Reading a nanobody interface on a streptococcal hydrolase

The surface this nanobody covers is mostly helical, with exposed leucines and alanines set among glutamates and other polar side chains. It belongs to a putative hydrolase from Streptococcus, and the sequence used may be just one domain of that protein.

Target sequence: MKILQEARDFVYAELKDEMSGHDWWHIVRVTNIAVEIAKQERADVFICELAALLHDIADGKLNESEEVGLQKVEQWLQNHQASEAEIAHVLEIVSTMSFKGDHQQKNISTLEGKIVQDADRLERLE

Starting nanobody: QVQLQESGGGLVQPGGSLRLSCAASGTTVDKHLMGWYRQAPGKERELVASISSNGSIYYAESVEGRFTISRDNVKNTLYLQMNSLKPEDTAMYYCRDFIKMSWGQGTQVTVSS

Predicted structure:
Amino acid sequence: MKILQEARDFVYAELKDEMSGHDWWHIVRVTNIAVEIAKQERADVFICELAALLHDIADGKLNESEEVGLQKVEQWLQNHQASEAEIAHVLEIVSTMSFKGDHQQKNISTLEGKIVQDADRLERLE
Amino acid sequence: QVQLQESGGGLVQPGGSLRLSCAASGTTVDKHLMGWYRQAPGKERELVASISSNGSIYYAESVEGRFTISRDNVKNTLYLQMNSLKPEDTAMYYCRDFIKMSWGQGTQVTVSS
Repeated sequence: MKILQEARDFVYAELKDEMSGHDWWHIVRVTNIAVEIAKQERADVFICELAALLHDIADGKLNESEEVGLQKVEQWLQNHQASEAEIAHVLEIVSTMSFKGDHQQKNISTLEGKIVQDADRLERLE
Repeated sequence: QVQLQESGGGLVQPGGSLRLSCAASGTTVDKHLMGWYRQAPGKERELVASISSNGSIYYAESVEGRFTISRDNVKNTLYLQMNSLKPEDTAMYYCRDFIKMSWGQGTQVTVSS
């Protein structure tokens, strides 16, 4: 899918100037894990891949705030012709993944969201 | 501080209508992706409708043609007009600001037959 390659290019460009480069390889590994689980669970592989690629763009360490990052993700998706359903679903996943300090946040409600969250957690187990 | 307050829920007969409101403060409903979710007992929360910052609208297949999402930027309020209600629409309905990562407390809609 063209949007998936555009997302890889965008995320690589946003993360390539990090001091270690670890953030890009984290994205690659999380994305590969999420896609594999999505195939096994017969989930929407496209949504899982897109959300996994974009999930760190909203990180407060990369932006003035997490809110600025989420707006960046929404705007990027709009500019790359994602459907309204895709935008809402990806933003639900990204906005609910591991934003720290709020143990009262609602859990991710979709299978695709749970898959991406699990992939991120599995990659971080070291 | 963001506050989202839903209202307009209640008990209605099948085929009836309700209009839900979500009054917002600490955020602006016209600049963020906003949505309505619902959660029925024993089920997971599901997105029912959303309206993006550029005005594009999504509806879940189960409600398309019956529900209408809208917003009033002067009143800073998000709406969900629900027509032709069915017992399957019975749920707690929540307003969400996706960008602020904020939820309302919910308003109960009960469609009894």

Residues are numbered sequentially along each chain, not by an antibody scheme. All structures and binding outcomes here come from computation, not measurement.

At the start, the binder's CDR3 lies across target E66 to Q71 and A88 to F99, CDR2 meets target E74, Q78, E84 and A85, and CDR1 rests on target A88 and L91. The framework reaches target E92, S109 and K114. Each step mutates the template, meaning the best design so far, and is compared with it. Only an improvement replaces the template.

What does M101→Q do in the binder's CDR3? Result: predicted binding is improved. Methionine packs against target E66, L70, S95 and F99. Glutamine still lies against L70 and F99 and adds hydrogen bonds to target E66 and S98. Its similar length and polar tip probably suit a site that is part greasy and part polar. Q101 joins the template.

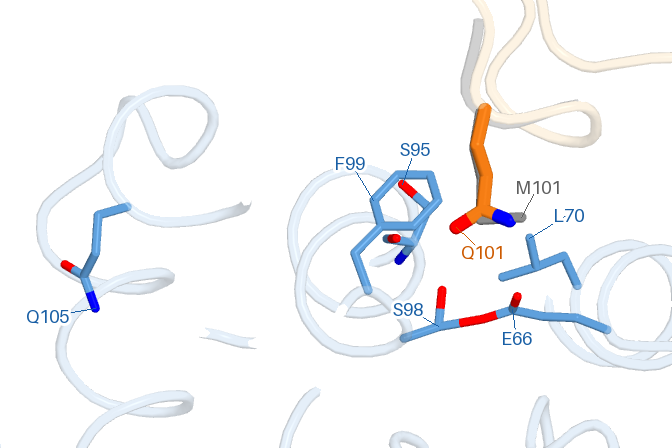
M101→Q near target E66, L70, S95, S98 and F99, with the old side chain gray, the new one orange and target residues blue. Each close-up shows one of several predicted models, with close polar atoms joined by dashes; a bond that most other predictions lack is treated as absent in the text.

How does I57→S + R96→N, in CDR2 and CDR3, fare? Result: the variant is predicted to bind more weakly. Position 57 only grazes target E84 with either residue. R96 hydrogen-bonds to target S95, whereas the shorter asparagine merely brushes target K106, and binder N54 also loses its packing on target Q78. The missing hydrogen bond is a plausible cause, though the mutations are not separated.

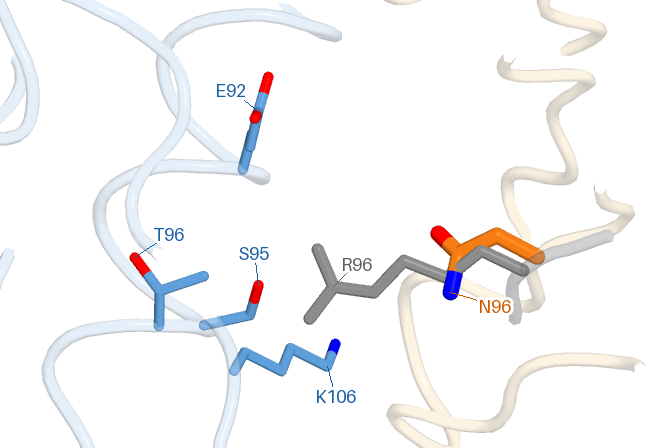
R96→N beside target E92, S95, T96 and K106.

What happens when CDR2 takes S52→Y + N54→Q? Result: predicted binding is much weaker. In the template, S52 sits at the fringe of target E74 and Q78, and N54 packs against Q78. The variant cannot be placed reliably, so its contacts are unknown. Both side chains grow and may crowd the loop against the helix.

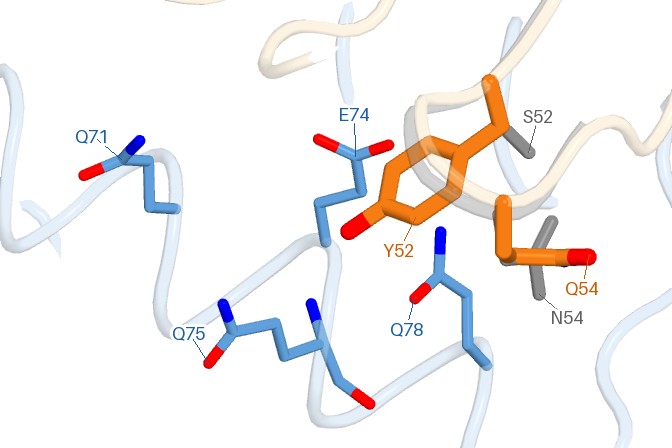
S52→Y + N54→Q laid onto the template's pose, near target Q71, E74, Q75 and Q78.

What comes of I57→G in CDR2 with a CDR3 change, together I57→G + I99→K? Result: predicted binding is sharply reduced. Binder I99 packs on target E67, L70 and Q71, while I57 has little contact to lose. Lysine might seem a match for the glutamates nearby, but no dependable pose emerges. It may cover L70 poorly, or glycine may loosen CDR2.

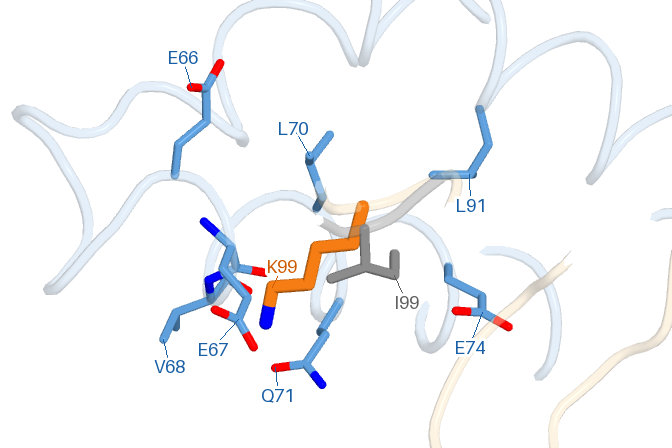
I99→K laid onto the template's pose, among target E67, L70, Q71 and E74.

How do the neighbouring CDR3 mutations I99→L + K100→G perform? Result: the pair is predicted to weaken binding greatly. The binding mode becomes uncertain. Leucine keeps the greasy character of I99 in a different shape, but glycine removes the side chain that packs on target E67 and forms a salt bridge with it. That loss is a likely contributor, although K100→G is not tested alone.

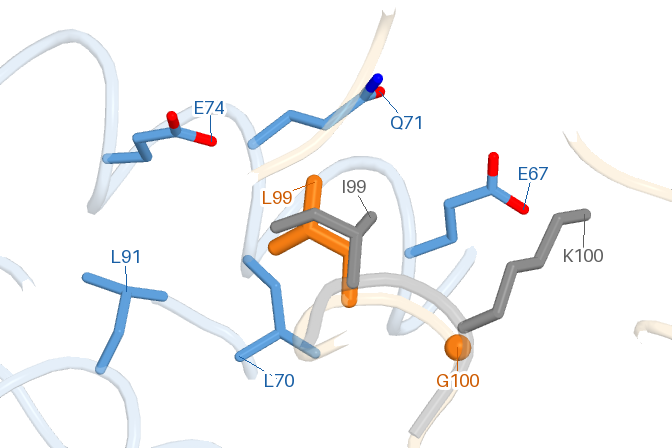
I99→L + K100→G laid onto the template's pose, near target E67, L70 and Q71.

What is the effect of Q101→L in CDR3? Result: predicted binding is far weaker. Leucine cannot make glutamine's hydrogen bonds to target E66 and S98, and the model no longer settles on a pose. Methionine lacks those bonds too and still packs here, so leucine's shorter, branched shape may be part of the problem.

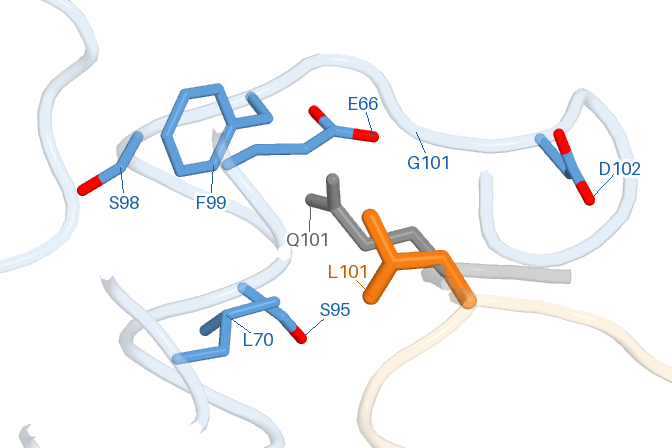
Q101→L among target E66, L70, S95, S98 and F99.

Where does S53→Y + I57→M, both in CDR2, leave the design? Result: predicted binding is reduced. S53 hydrogen-bonds to target E74 and Q78, with a further backbone bond to E74. Tyrosine replaces these with packing on target E74, Q75 and Q78, while M57 stays marginal. Binder S52 gains hydrogen bonds to target Q78 and E84, N54 trades packing on Q78 for a hydrogen bond, and Q101 loses its packing on target F99. The new contacts apparently do not repay the lost ones.

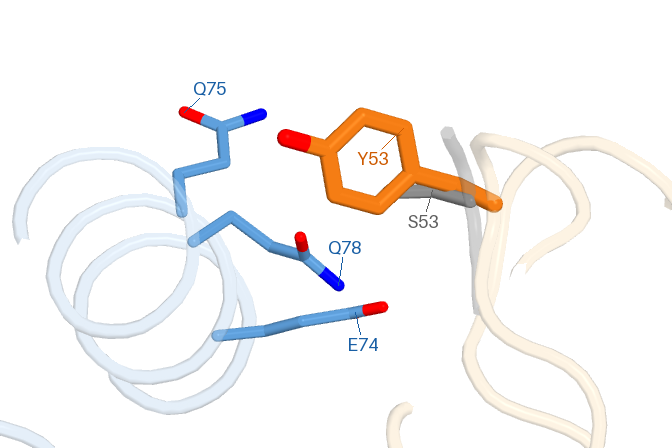
S53→Y against target E74, Q75 and Q78.

What follows from L33→V + Y58→R, in CDR1 and CDR2? Result: the variant is predicted to bind much more weakly. In the template, L33 packs on target L91 and Y58 lies over target E84 and A85. No convincing complex is found. Valine may fall short of L91, and arginine, despite a charge that complements E84, may be a poor substitute for a flat ring.

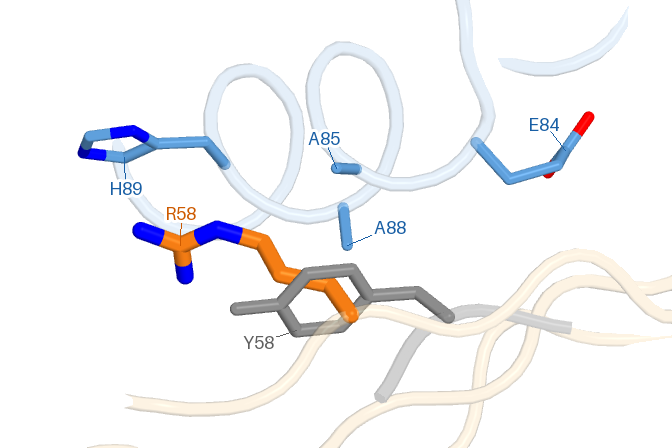
Y58→R near target E84, A85, A88 and H89.

What about L33→P + Q101→R, in CDR1 and CDR3? Result: predicted binding is greatly reduced. The placement is too uncertain to read new contacts. Proline may distort the backbone that holds position 33 against target L91, and arginine may be too long for glutamine's site between target E66 and S98. Either could account for the drop.

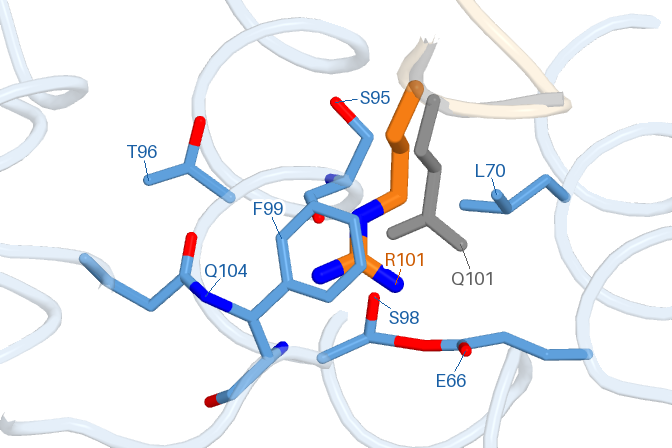
Q101→R laid onto the template's pose, near target E66, L70, S98 and F99.

How does CDR2 respond to S53→P + I57→G? Result: predicted binding is much weaker, with no trustworthy pose. Proline has neither a hydroxyl nor a backbone NH, so it cannot reproduce the bonds from S53 to target E74 and Q78. I57→G also appears in an earlier large loss, so it may share the blame despite its slight contact with the target.

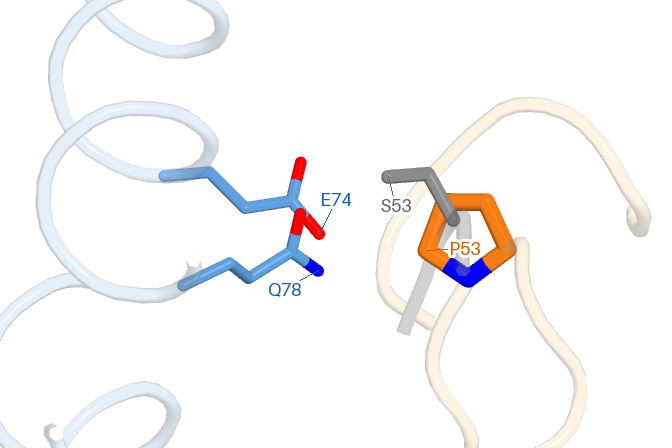
S53→P beside target E74 and Q78.

What does H32→K do in CDR1? Result: it is predicted to weaken binding substantially. Histidine only skims target Q71 and E74, whereas lysine forms a salt bridge with target E67. Binder L33 gains packing on E74, and N54 loses its packing on target Q78. These contacts do not explain so large a loss, and they show that a new salt bridge need not mean a better design.

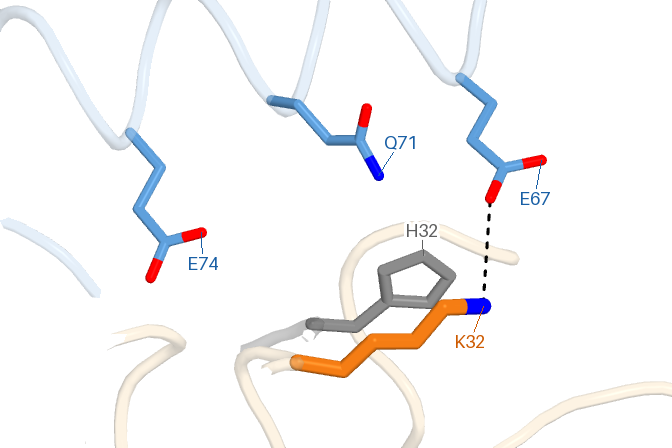
H32→K near target E67, Q71 and E74.

How does R96→L + F98→M play out in CDR3? Result: predicted binding is sharply reduced, and the pose is in doubt. Leucine cannot keep the hydrogen bond from R96 to target S95. Methionine swaps the rigid ring that covers target L91 and E92 for a flexible chain. Both changes could matter.

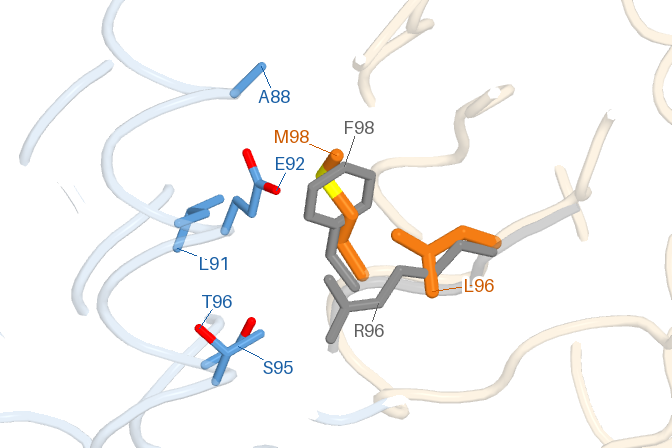
R96→L + F98→M near target A88, L91, E92 and S95.

What happens with H32→K + N54→S, in CDR1 and CDR2? Result: the variant is predicted to bind far more weakly. Serine shortens the side chain that packs on target Q78, but the new contacts cannot be assigned with confidence. H32→K already causes a large loss alone, so this says little about serine except that it offers no rescue.

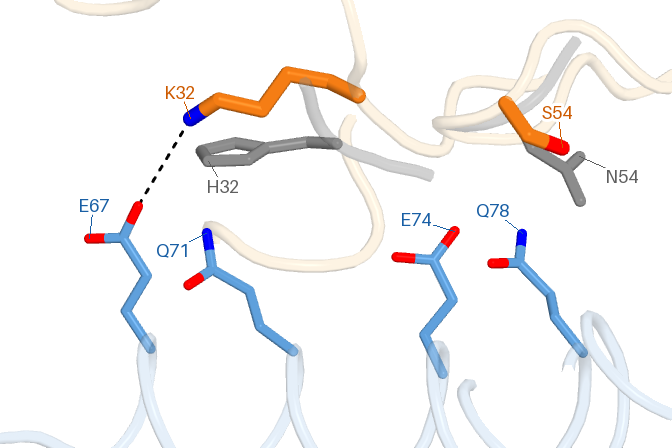
H32→K + N54→S near target E67, Q71, E74 and Q78.

And R96→V by itself, in CDR3? Result: predicted binding is much weaker, and no reliable arrangement of the chains appears. Valine is short and cannot hydrogen-bond to target S95. Together with the asparagine and leucine variants, this suggests that position 96 needs both reach and a polar tip.

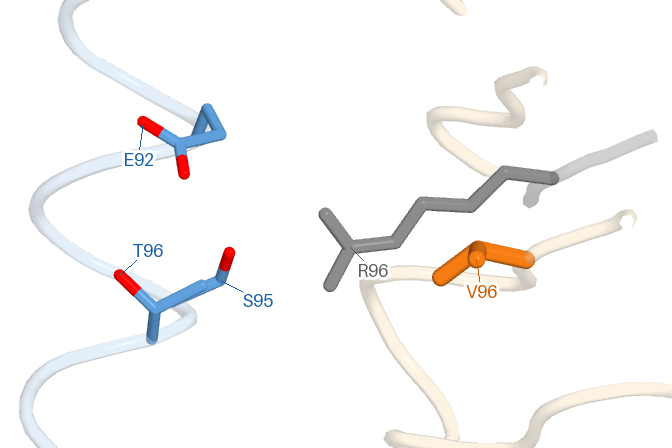
R96→V beside target E92, S95 and T96.

What does S56→G + I99→Y bring to CDR2 and CDR3? Result: predicted binding is greatly improved. Tyrosine keeps isoleucine's packing on target E67, L70 and Q71 and adds a hydrogen bond to target E74. Glycine gives up most of serine's contact with target E84. Binder H32 gains a hydrogen bond to E67, while K100 and Q101 lose packing on E67 and L70, respectively. A ring with a hydroxyl plausibly suits this mixed surface, but glycine's share is unknown. Both mutations enter the template.

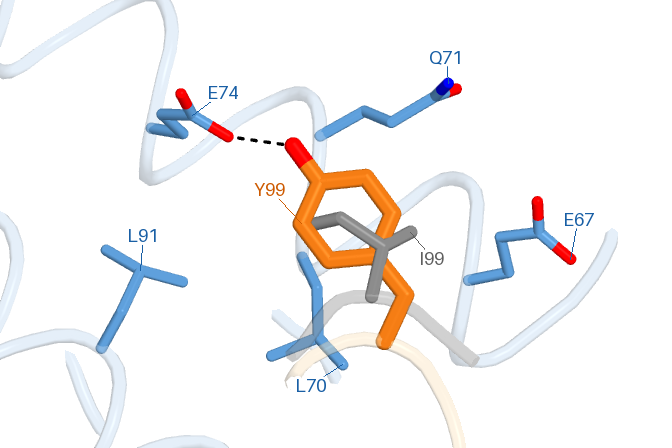
I99→Y among target E67, L70, Q71, E74 and L91.

How does L33→I fare in CDR1? Result: predicted binding is far weaker. Leucine packs on target L91, whereas isoleucine makes only glancing contact with target E74, I87, A88 and L91. Branching closer to the backbone seems to fit less snugly in this setting, even though the composition is identical.

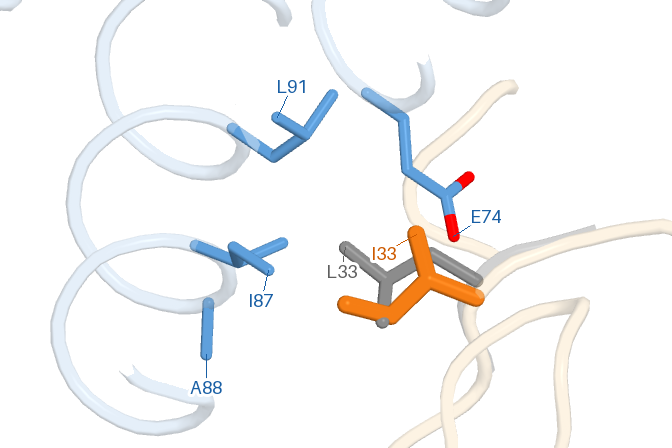
L33→I facing target E74, I87, A88 and L91.

What about L33→I + R96→Y, in CDR1 and CDR3? Result: the variant is predicted to bind more tightly. Tyrosine keeps arginine's hydrogen bond to target S95, and I33 now packs on target E74 and L91. Binder Y99 adds packing on E74, K100 and Q101 regain theirs on target E67 and L70, and H32 loses its bond to E67. Since L33→I alone is harmful, R96→Y makes the difference in this background, perhaps by settling CDR3 and its neighbours. Tyrosine is not tested with L33, so isoleucine's own worth remains open. Both mutations are kept.

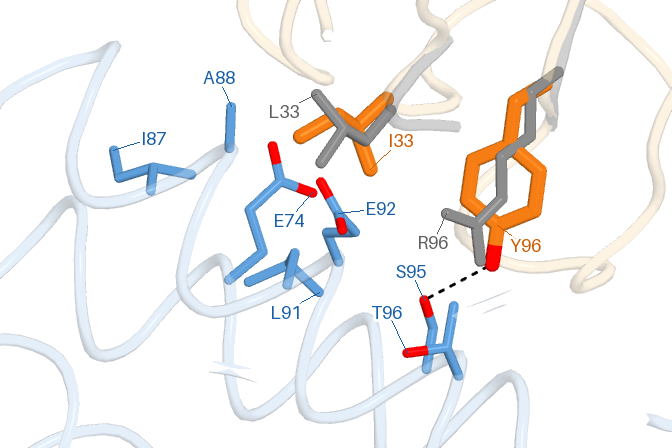
L33→I + R96→Y near target E74, L91, E92 and S95.

What does F98→D + Y99→L do in CDR3? Result: predicted binding is greatly reduced, and the pose is unresolved. F98 covers target A88, L91 and E92, so aspartate would put a negative charge by a greasy patch and a glutamate. Leucine gives up the ring of Y99 and its hydrogen bond to target E74. The two costs cannot be separated.

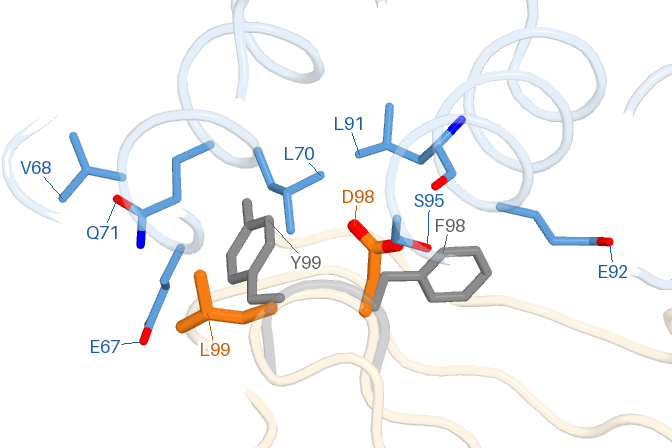
F98→D + Y99→L laid onto the template's pose, near target E67, L70, L91 and E92.

The best design overall carries L33→I + S56→G + R96→Y + I99→Y + M101→Q. It is predicted to bind much more tightly than the starting nanobody, with a confidently modelled interface.

Final nanobody: QVQLQESGGGLVQPGGSLRLSCAASGTTVDKHIMGWYRQAPGKERELVASISSNGGIYYAESVEGRFTISRDNVKNTLYLQMNSLKPEDTAMYYCYDFYKQSWGQGTQVTVSS

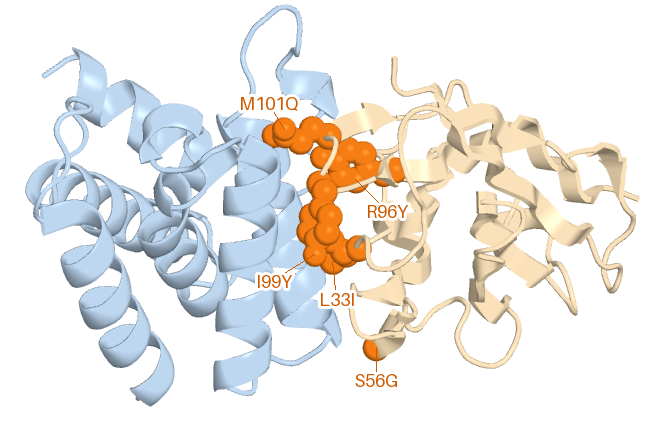
The final complex, with the target pale blue, the binder pale orange and side chains that differ from the start as orange spheres.

For this target, the predictions favor a CDR3 that combines packing with polar tips. Binder position 96 does best with a long side chain that hydrogen-bonds to target S95, as tyrosine and arginine do. Binder F98 covers target A88, L91 and E92, Y99 covers L70 and bonds to E74, and K100 pairs with E67. Glutamine is favored at 101, where it finally packs on target L70 and bonds to S98 and the backbone of S95.

Around this core, the predictions favor a small hydrogen-bonding residue at binder 53 for target E74 and Q78, a ring at 58 over target E84 and A85, and an aliphatic residue at 33 against target L91, with isoleucine succeeding only alongside Y96. Binder S52, Y37 and E44 add polar links to target E84, E92 and K114, respectively. The predictions disfavor valine at 96, leucine at 101 and lysine at 32 and, on the weaker evidence of paired mutations, prolines at 33 or 53, glycine at 57 or 100 and bulkier residues at 52 to 54. Despite the many glutamates on this surface, no variant that introduces a lysine or arginine improves predicted binding.